# A nanobody against the helical face of an XkdX family protein

A lone cysteine lies on the helical face of the target, an XkdX family protein from Bacillota, sharing the site with aromatic, polar and charged side chains. The binder is a 114-residue nanobody. All structures and binding outcomes here are computed predictions, and none is an experimental measurement.

Target sequence: MTFKQAFFKIYDRKINAGEITFSQTGIKKDDFTRLCTEEGFVFDEETLEKISVTMKLTEAEKTMLSDTLEKDIVSK

Starting nanobody: QVQLVESGGGLVQAGGSLRLSCAASGSIGIIYLRGWYRQAPGKQRELVAAILHGVGIEYADSVKGRFTLSRDNAKNTVYLQMNSLKPEDTAVYYCNVATLRSYWGQGTQVTVSS

The predicted pose of the binder on its target:
Amino acid sequence: MTFKQAFFKIYDRKINAGEITFSQTGIKKDDFTRLCTEEGFVFDEETLEKISVTMKLTEAEKTMLSDTLEKDIVSK
Amino acid sequence: QVQLVESGGGLVQAGGSLRLSCAASGSIGIIYLRGWYRQAPGKQRELVAAILHGVGIEYADSVKGRFTLSRDNAKNTVYLQMNSLKPEDTAVYYCNVATLRSYWGQGTQVTVSS
Repeated sequence: MTFKQAFFKIYDRKINAGEITFSQTGIKKDDFTRLCTEEGFVFDEETLEKISVTMKLTEAEKTMLSDTLEKDIVSK
Repeated sequence: QVQLVESGGGLVQAGGSLRLSCAASGSIGIIYLRGWYRQAPGKQRELVAAILHGVGIEYADSVKGRFTLSRDNAKNTVYLQMNSLKPEDTAVYYCNVATLRSYWGQGTQVTVSS
């Protein structure tokens, strides 16, 4: 599972459930479009830390995202 | 698994109008971005107009007030109405649909003569 796949799985569920709005996330629109269109794009550390709070991430969701970043580093 | 059919490009005089269409078909999951990018010779591809999931419609500053993005959900199609065209709008216009994968059309040439 890529970072994009994990992020959008969480984002879509929370948006559709009404738990968050895009503006609440604090994600820059430019970064959102890059995530959509650029292969391998991931948010920077500052944004990742912000969304863990603003998107009300559970520990399972935080782990799902962080595992995708560790895979990218360790991937052979 | 998504196929895109673009249409509507061409040659037009400055001040004129064109309407681009992009129909999507196939195994379409959740769409996170759908709209149009353009690329002029020697320049990077840039966003023109797109519907962003959970956000709304976004336009490049250079086209605000002149271009209008719309959709027909029954036909799974987006349209870009391009009014008051300028020579600087000359570019290849690409339809983009981003699900978990990004899908691009083959591009349609728009040429605006002075």

Numbering runs sequentially along each chain, without an antibody numbering scheme. Each step changes the nanobody's parent sequence, the best design up to that point, and is compared with it.

## CDR1 and CDR2 beside the target's aromatic residues

Step 1 combines I30→D in CDR1 with H53→R and G54→L in CDR2. Predicted affinity falls sharply, and the variant cannot be placed reliably. In the parent, H53 rests against target Y11 and hydrogen-bonds to its backbone and to target D12. Arginine may disturb that fit, while aspartate could repel nearby D12, but the effects are not separated.

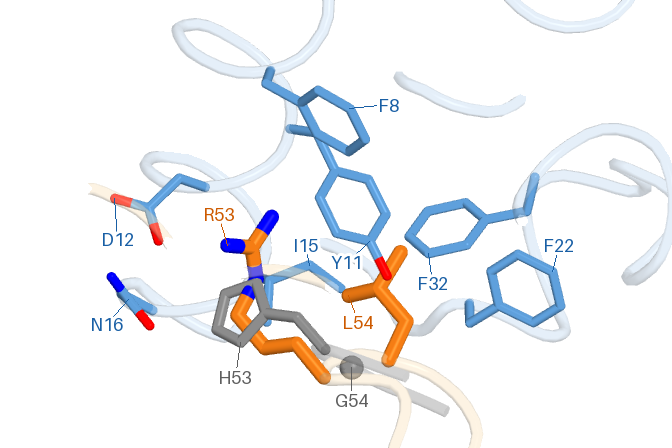
H53→R and G54→L laid onto the parent's pose near target Y11, D12 and I15, with old side chains gray, new ones orange and target residues blue. In every panel, a dashed line is a polar contact in that particular model; the text follows the consensus of the predictions, so the two can differ.

Step 2 makes Y32→W and L52→F, and the modelled interaction gets much weaker. Binder Y32 lies against target F8, and binder L52 against target F32 and T33. Both replacements add bulk and may crowd these contacts, though no dependable complex emerges to show it.

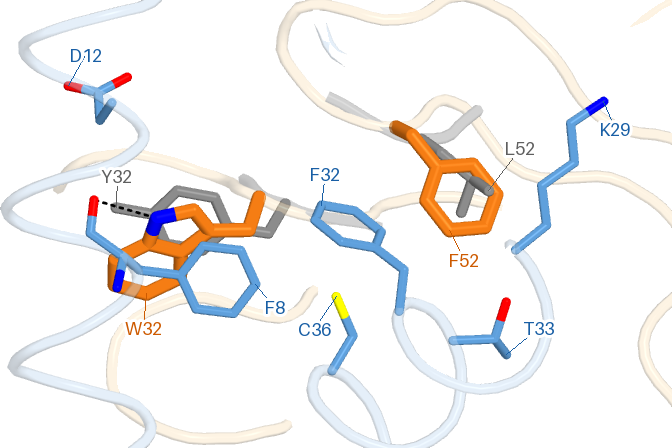
Y32→W and L52→F with target F8, F32 and T33.

Step 3 makes Y32→F alone. Predicted affinity rises, and this variant becomes the parent. The ring keeps its contact with target F8 and now also meets D12, while framework W104 gains contact with target T37. Removing the hydroxyl plausibly lets the ring settle closer without burying a polar group.

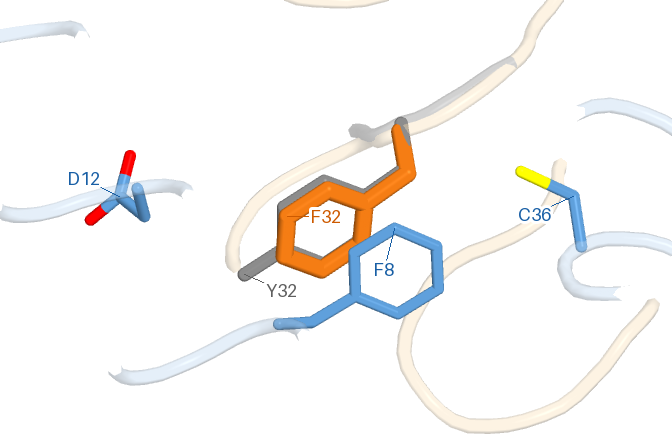
Y32→F with target F8, D12 and C36.

Step 4, H53→N, is predicted to weaken binding, so histidine stays. Asparagine preserves the hydrogen bonds to target D12 and the Y11 backbone but loses the close fit against Y11. The histidine ring therefore seems to contribute through its shape as well as its polarity.

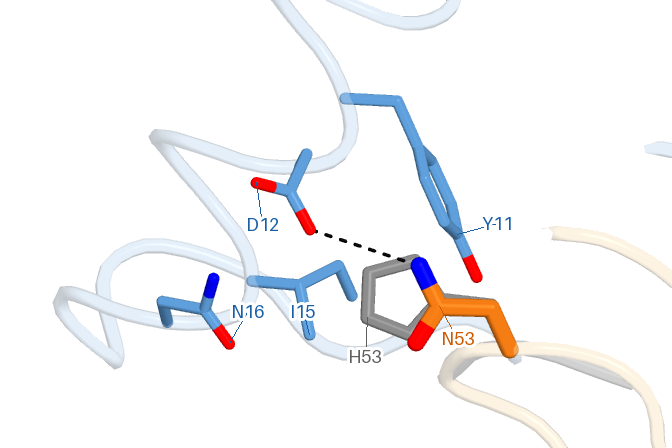
H53→N with target Y11, D12, I15 and N16.

## The surface around target C36 and K29

Step 5 pairs L33→Y in CDR1 with A98→H in CDR3 and is computed to be strongly unfavorable. Both original side chains touch target C36, and L33 also touches target T33. The binding mode becomes uncertain, perhaps because the space around the cysteine cannot take the added rings.

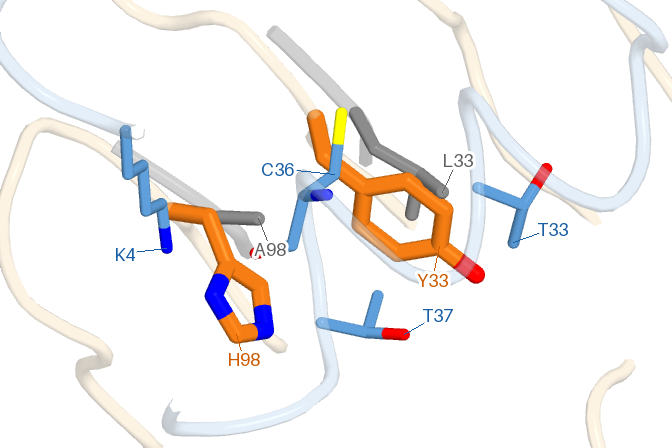
L33→Y and A98→H with target T33, C36 and T37.

With L52→M, A98→L and L100→F in step 6, predicted affinity is far lower. The parent's L100 sits against target Q5 and F8 and forms a backbone hydrogen bond with K4. All three replacements are hydrophobic, so shape is a likelier problem than polarity, but the complex is too uncertain to locate a misfit.

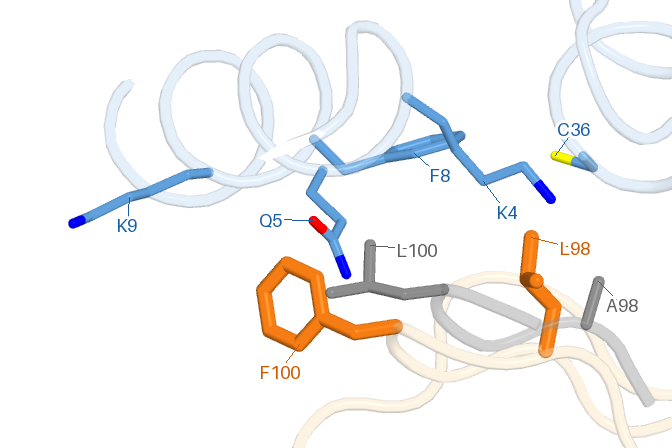
L100→F and A98→L with target K4, Q5, F8 and C36.

Step 7 introduces V55→Y in CDR2 and A98→S. The modelled interaction gets much stronger, and both changes are carried forward. Y55 keeps valine's contacts with target F22 and K29 and adds a hydrogen bond to K29, which binder L52 now also touches. S98 stays against target C36 and hydrogen-bonds to its backbone, adding a polar contact with little extra volume. This step alone cannot apportion the gain.

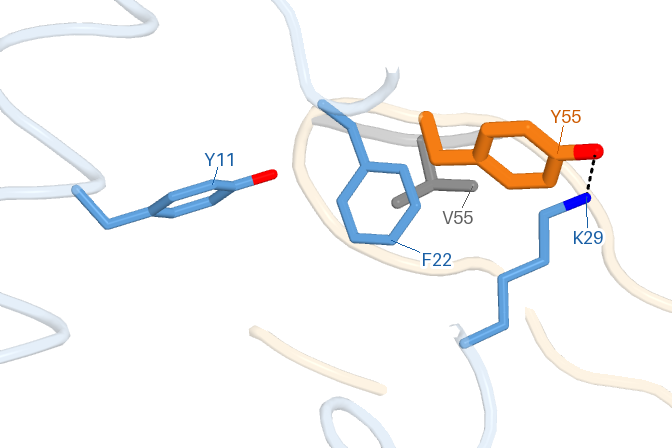
V55→Y with target Y11, F22 and K29.

Step 8 brings I30→R, L52→Y and L100→N, and predicted affinity falls steeply, with no trustworthy arrangement of the chains. I30 had lain against target D12, L52 against target K29, F32 and T33, and L100 against target Q5 and F8. Replacing these aliphatic groups with polar or charged ones may cost more than any attraction between arginine and D12 returns.

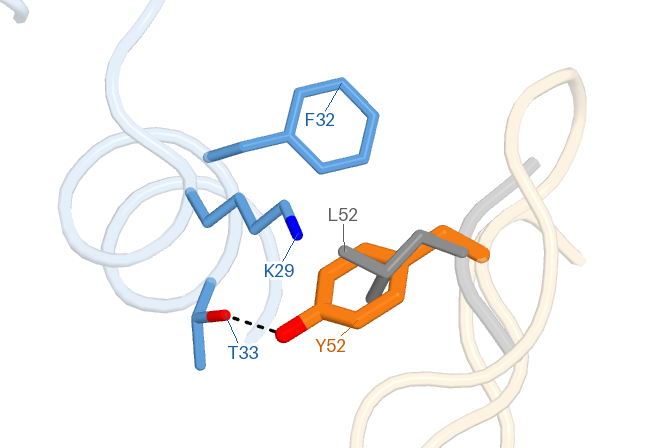
L52→Y with target K29, F32 and T33.

## The CDR2 turn

In step 9, F32→M, G54→L and Y55→M are predicted to weaken binding greatly. The changes remove the rings facing target F8 and F22 and add a side chain where glycine only grazes target Y11, I15 and F22. Any of them could explain why the variant finds no settled position.

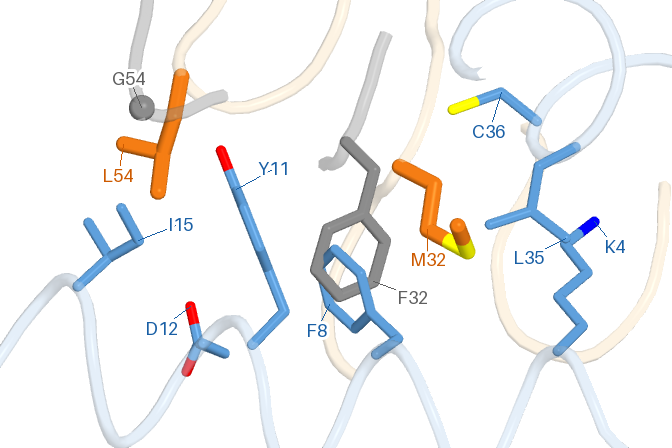
F32→M and G54→L with target F8, Y11 and I15.

Step 10 makes only G54→P. Predicted affinity is much lower, and the placement is again unreliable. Since glycine makes so little contact, its value probably lies in its small size or the backbone angles it allows, both of which proline takes away.

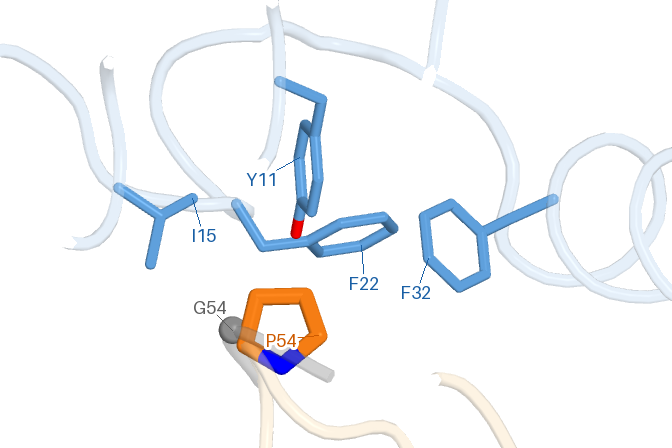
G54→P laid onto the parent's pose beside target Y11, I15 and F22.

Step 11 is the reversion Y55→V. Predicted affinity is essentially unchanged, and the parent keeps tyrosine. Valine still meets target F22 and K29. The hydrogen bond to K29 and L52's contact with it disappear, while binder F32 regains contact with target D12. Because this variant differs from the step 3 design only by A98→S, the serine appears to account for most of the gain in step 7.

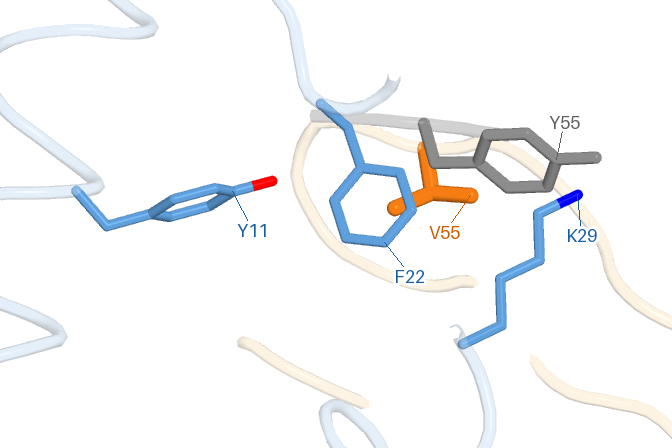
Y55→V with target Y11, F22 and K29.

Step 12 combines G54→E, Y55→F and T99→N, and is computed to be highly unfavorable, yielding no credible complex. T99 in CDR3 only brushes target K4, and step 11 suggests that the Y55 hydroxyl is dispensable. Suspicion thus falls on glutamate, which brings bulk and charge toward target I15 and F22, although it is not tested alone.

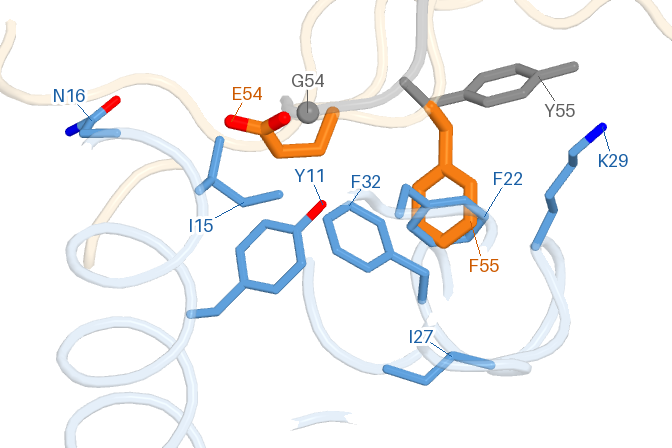
Y55→F and G54→E laid onto the parent's pose near target I15, F22 and K29.

## The loops between target D12 and T37

After I30→M and L52→V in step 13, the modelled interaction is far weaker. The shorter, branched valine may fail to reach target K29, F32 and T33 as leucine does, while methionine alters the contact with target D12. The structure is too doubtful to distinguish these possibilities.

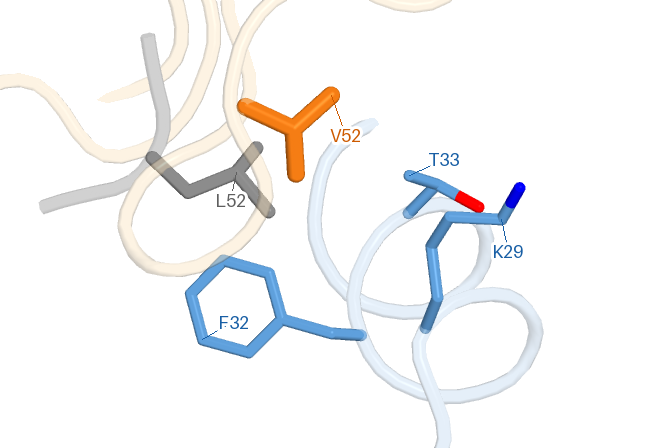
L52→V with target K29, F32 and T33.

Step 14 makes I30→V, G54→R and S102→T. Predicted affinity drops heavily, and the nanobody's position is unresolved. The changes at I30, beside target D12, and S102, beside target T37, are conservative. Arginine in place of glycine is much the most drastic and may not fit near target Y11 and I15.

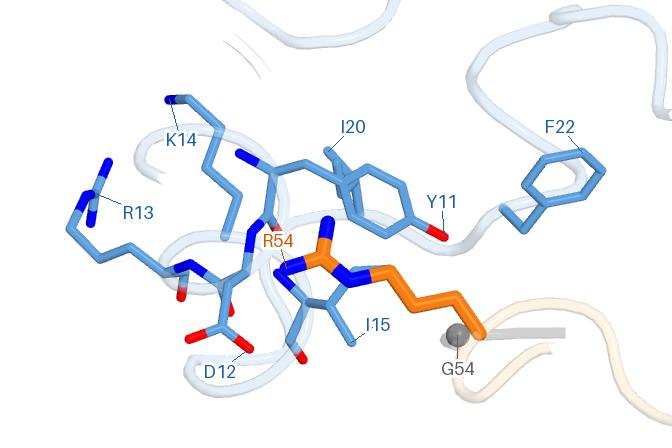
G54→R laid onto the parent's pose near target Y11, D12 and I15.

Step 15, F32→L with G54→L, is predicted to weaken binding severely, with no convincing fit to the target. Leucine gives up the aromatic contact with target F8. Every variant lacking G54 has fared similarly, however, so the effect of losing that ring remains unclear.

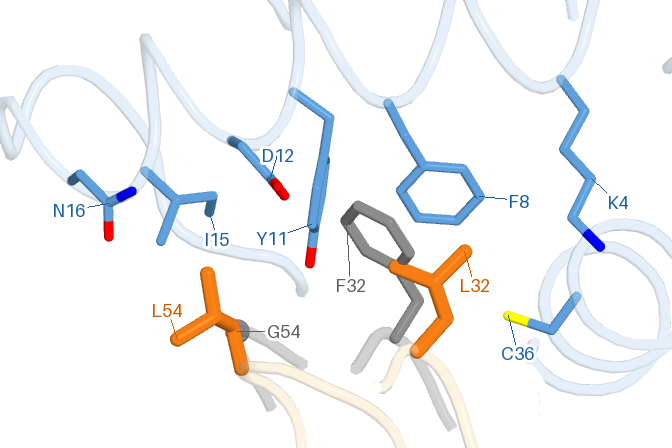
F32→L and G54→L with target F8, Y11 and I15.

For L52→F with Y55→T in step 16, predicted affinity is far lower and the complex is poorly defined. Threonine resembles the tolerated valine in shape but presents a hydroxyl near target F22. Phenylalanine, also present in step 2, may be too bulky against target F32 and T33.

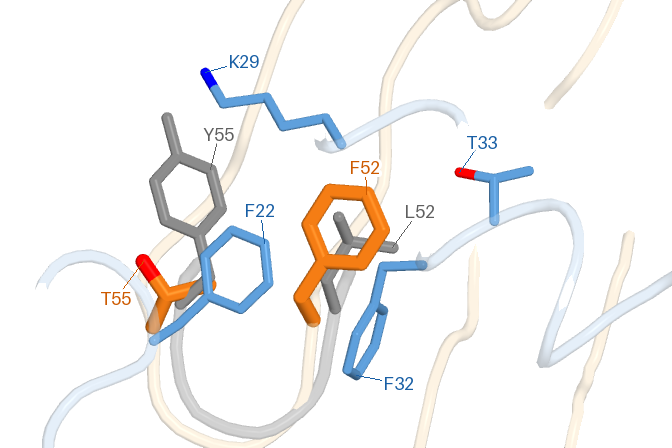
L52→F and Y55→T with target F22, K29, F32 and T33.

Step 17 joins I30→S, Y55→V and S102→T. Predicted affinity rises, and the variant becomes the parent. S30 hydrogen-bonds to target D12, where isoleucine offered only nonpolar contact. V55 stays against target F22 and K29 without tyrosine's hydrogen bond, and T102 only skims target K4, C36 and T37.

Elsewhere, binder F32 meets target D12, and H53 gains contact with target I15 and a hydrogen bond to N16. L52 loses its contact with target K29, and L100 its backbone bond to K4. The hydroxyl beside D12 is a plausible source of the gain, but I30→S is not isolated from S102→T.

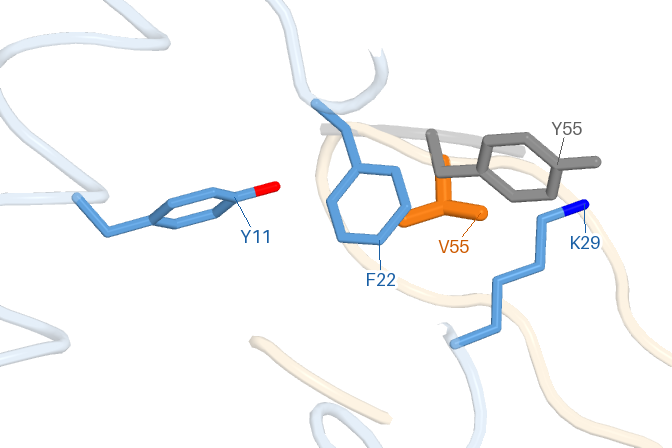
Y55→V with target Y11, F22 and K29.

Step 18 makes L52→R and S98→Y, and the modelled interaction gets much weaker, leaving the geometry uncertain. The parent's S98 hydrogen-bonds to target K4 and the C36 backbone, a close fit that tyrosine is unlikely to reproduce. Arginine also puts a charge where leucine meets target F32.

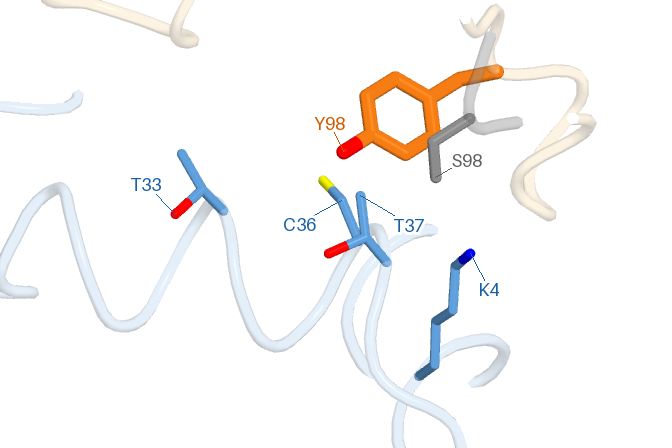
S98→Y laid onto the parent's pose near target K4, C36 and T37.

## The whole interface

The best design is that of step 17, carrying I30→S, Y32→F, A98→S and S102→T. Its predicted affinity is far higher than that of the starting nanobody, and its interface is modelled with confidence.

Final nanobody: QVQLVESGGGLVQAGGSLRLSCAASGSIGSIFLRGWYRQAPGKQRELVAAILHGVGIEYADSVKGRFTLSRDNAKNTVYLQMNSLKPEDTAVYYCNVSTLRTYWGQGTQVTVSS

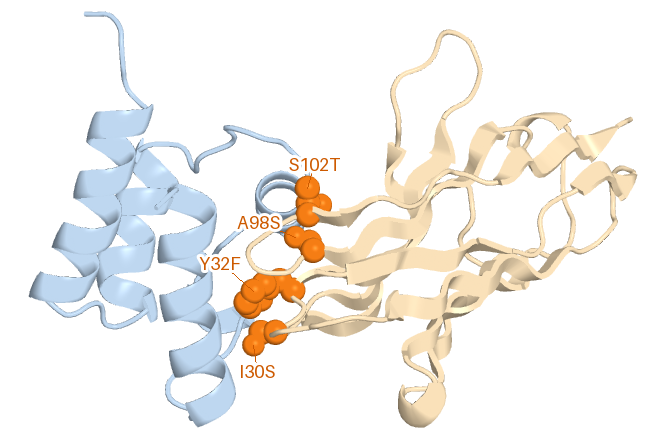
The final complex, with the target pale blue, the binder pale orange and side chains that differ from the start as orange spheres.

The predictions favor compact polar side chains amid close hydrophobic contacts. Binder position 98 suits serine, which hydrogen-bonds to target K4 and the C36 backbone, and serine at position 30 plausibly suits target D12. Position 32 favors phenylalanine over tyrosine against target F8, Y11 and D12. Position 53 favors histidine over asparagine, combining ring contacts at target Y11 and I15 with hydrogen bonds to the Y11 backbone and N16. Position 55 accepts valine or tyrosine against target F22 and K29.

The remaining contacts persist from the start. Binder L33 covers target T33 and C36, L52 meets target F32 and T33, and L100 lies by target Q5. Binder E58 forms a salt bridge with target K29, and framework Y37, now joined by W104, rests against target T37.

The predictions argue against replacing binder G54 or L52 and against bulky residues at position 98. Apart from G54→P, those warnings rest on combined changes, so keeping glycine, leucine and serine there is the cautious choice.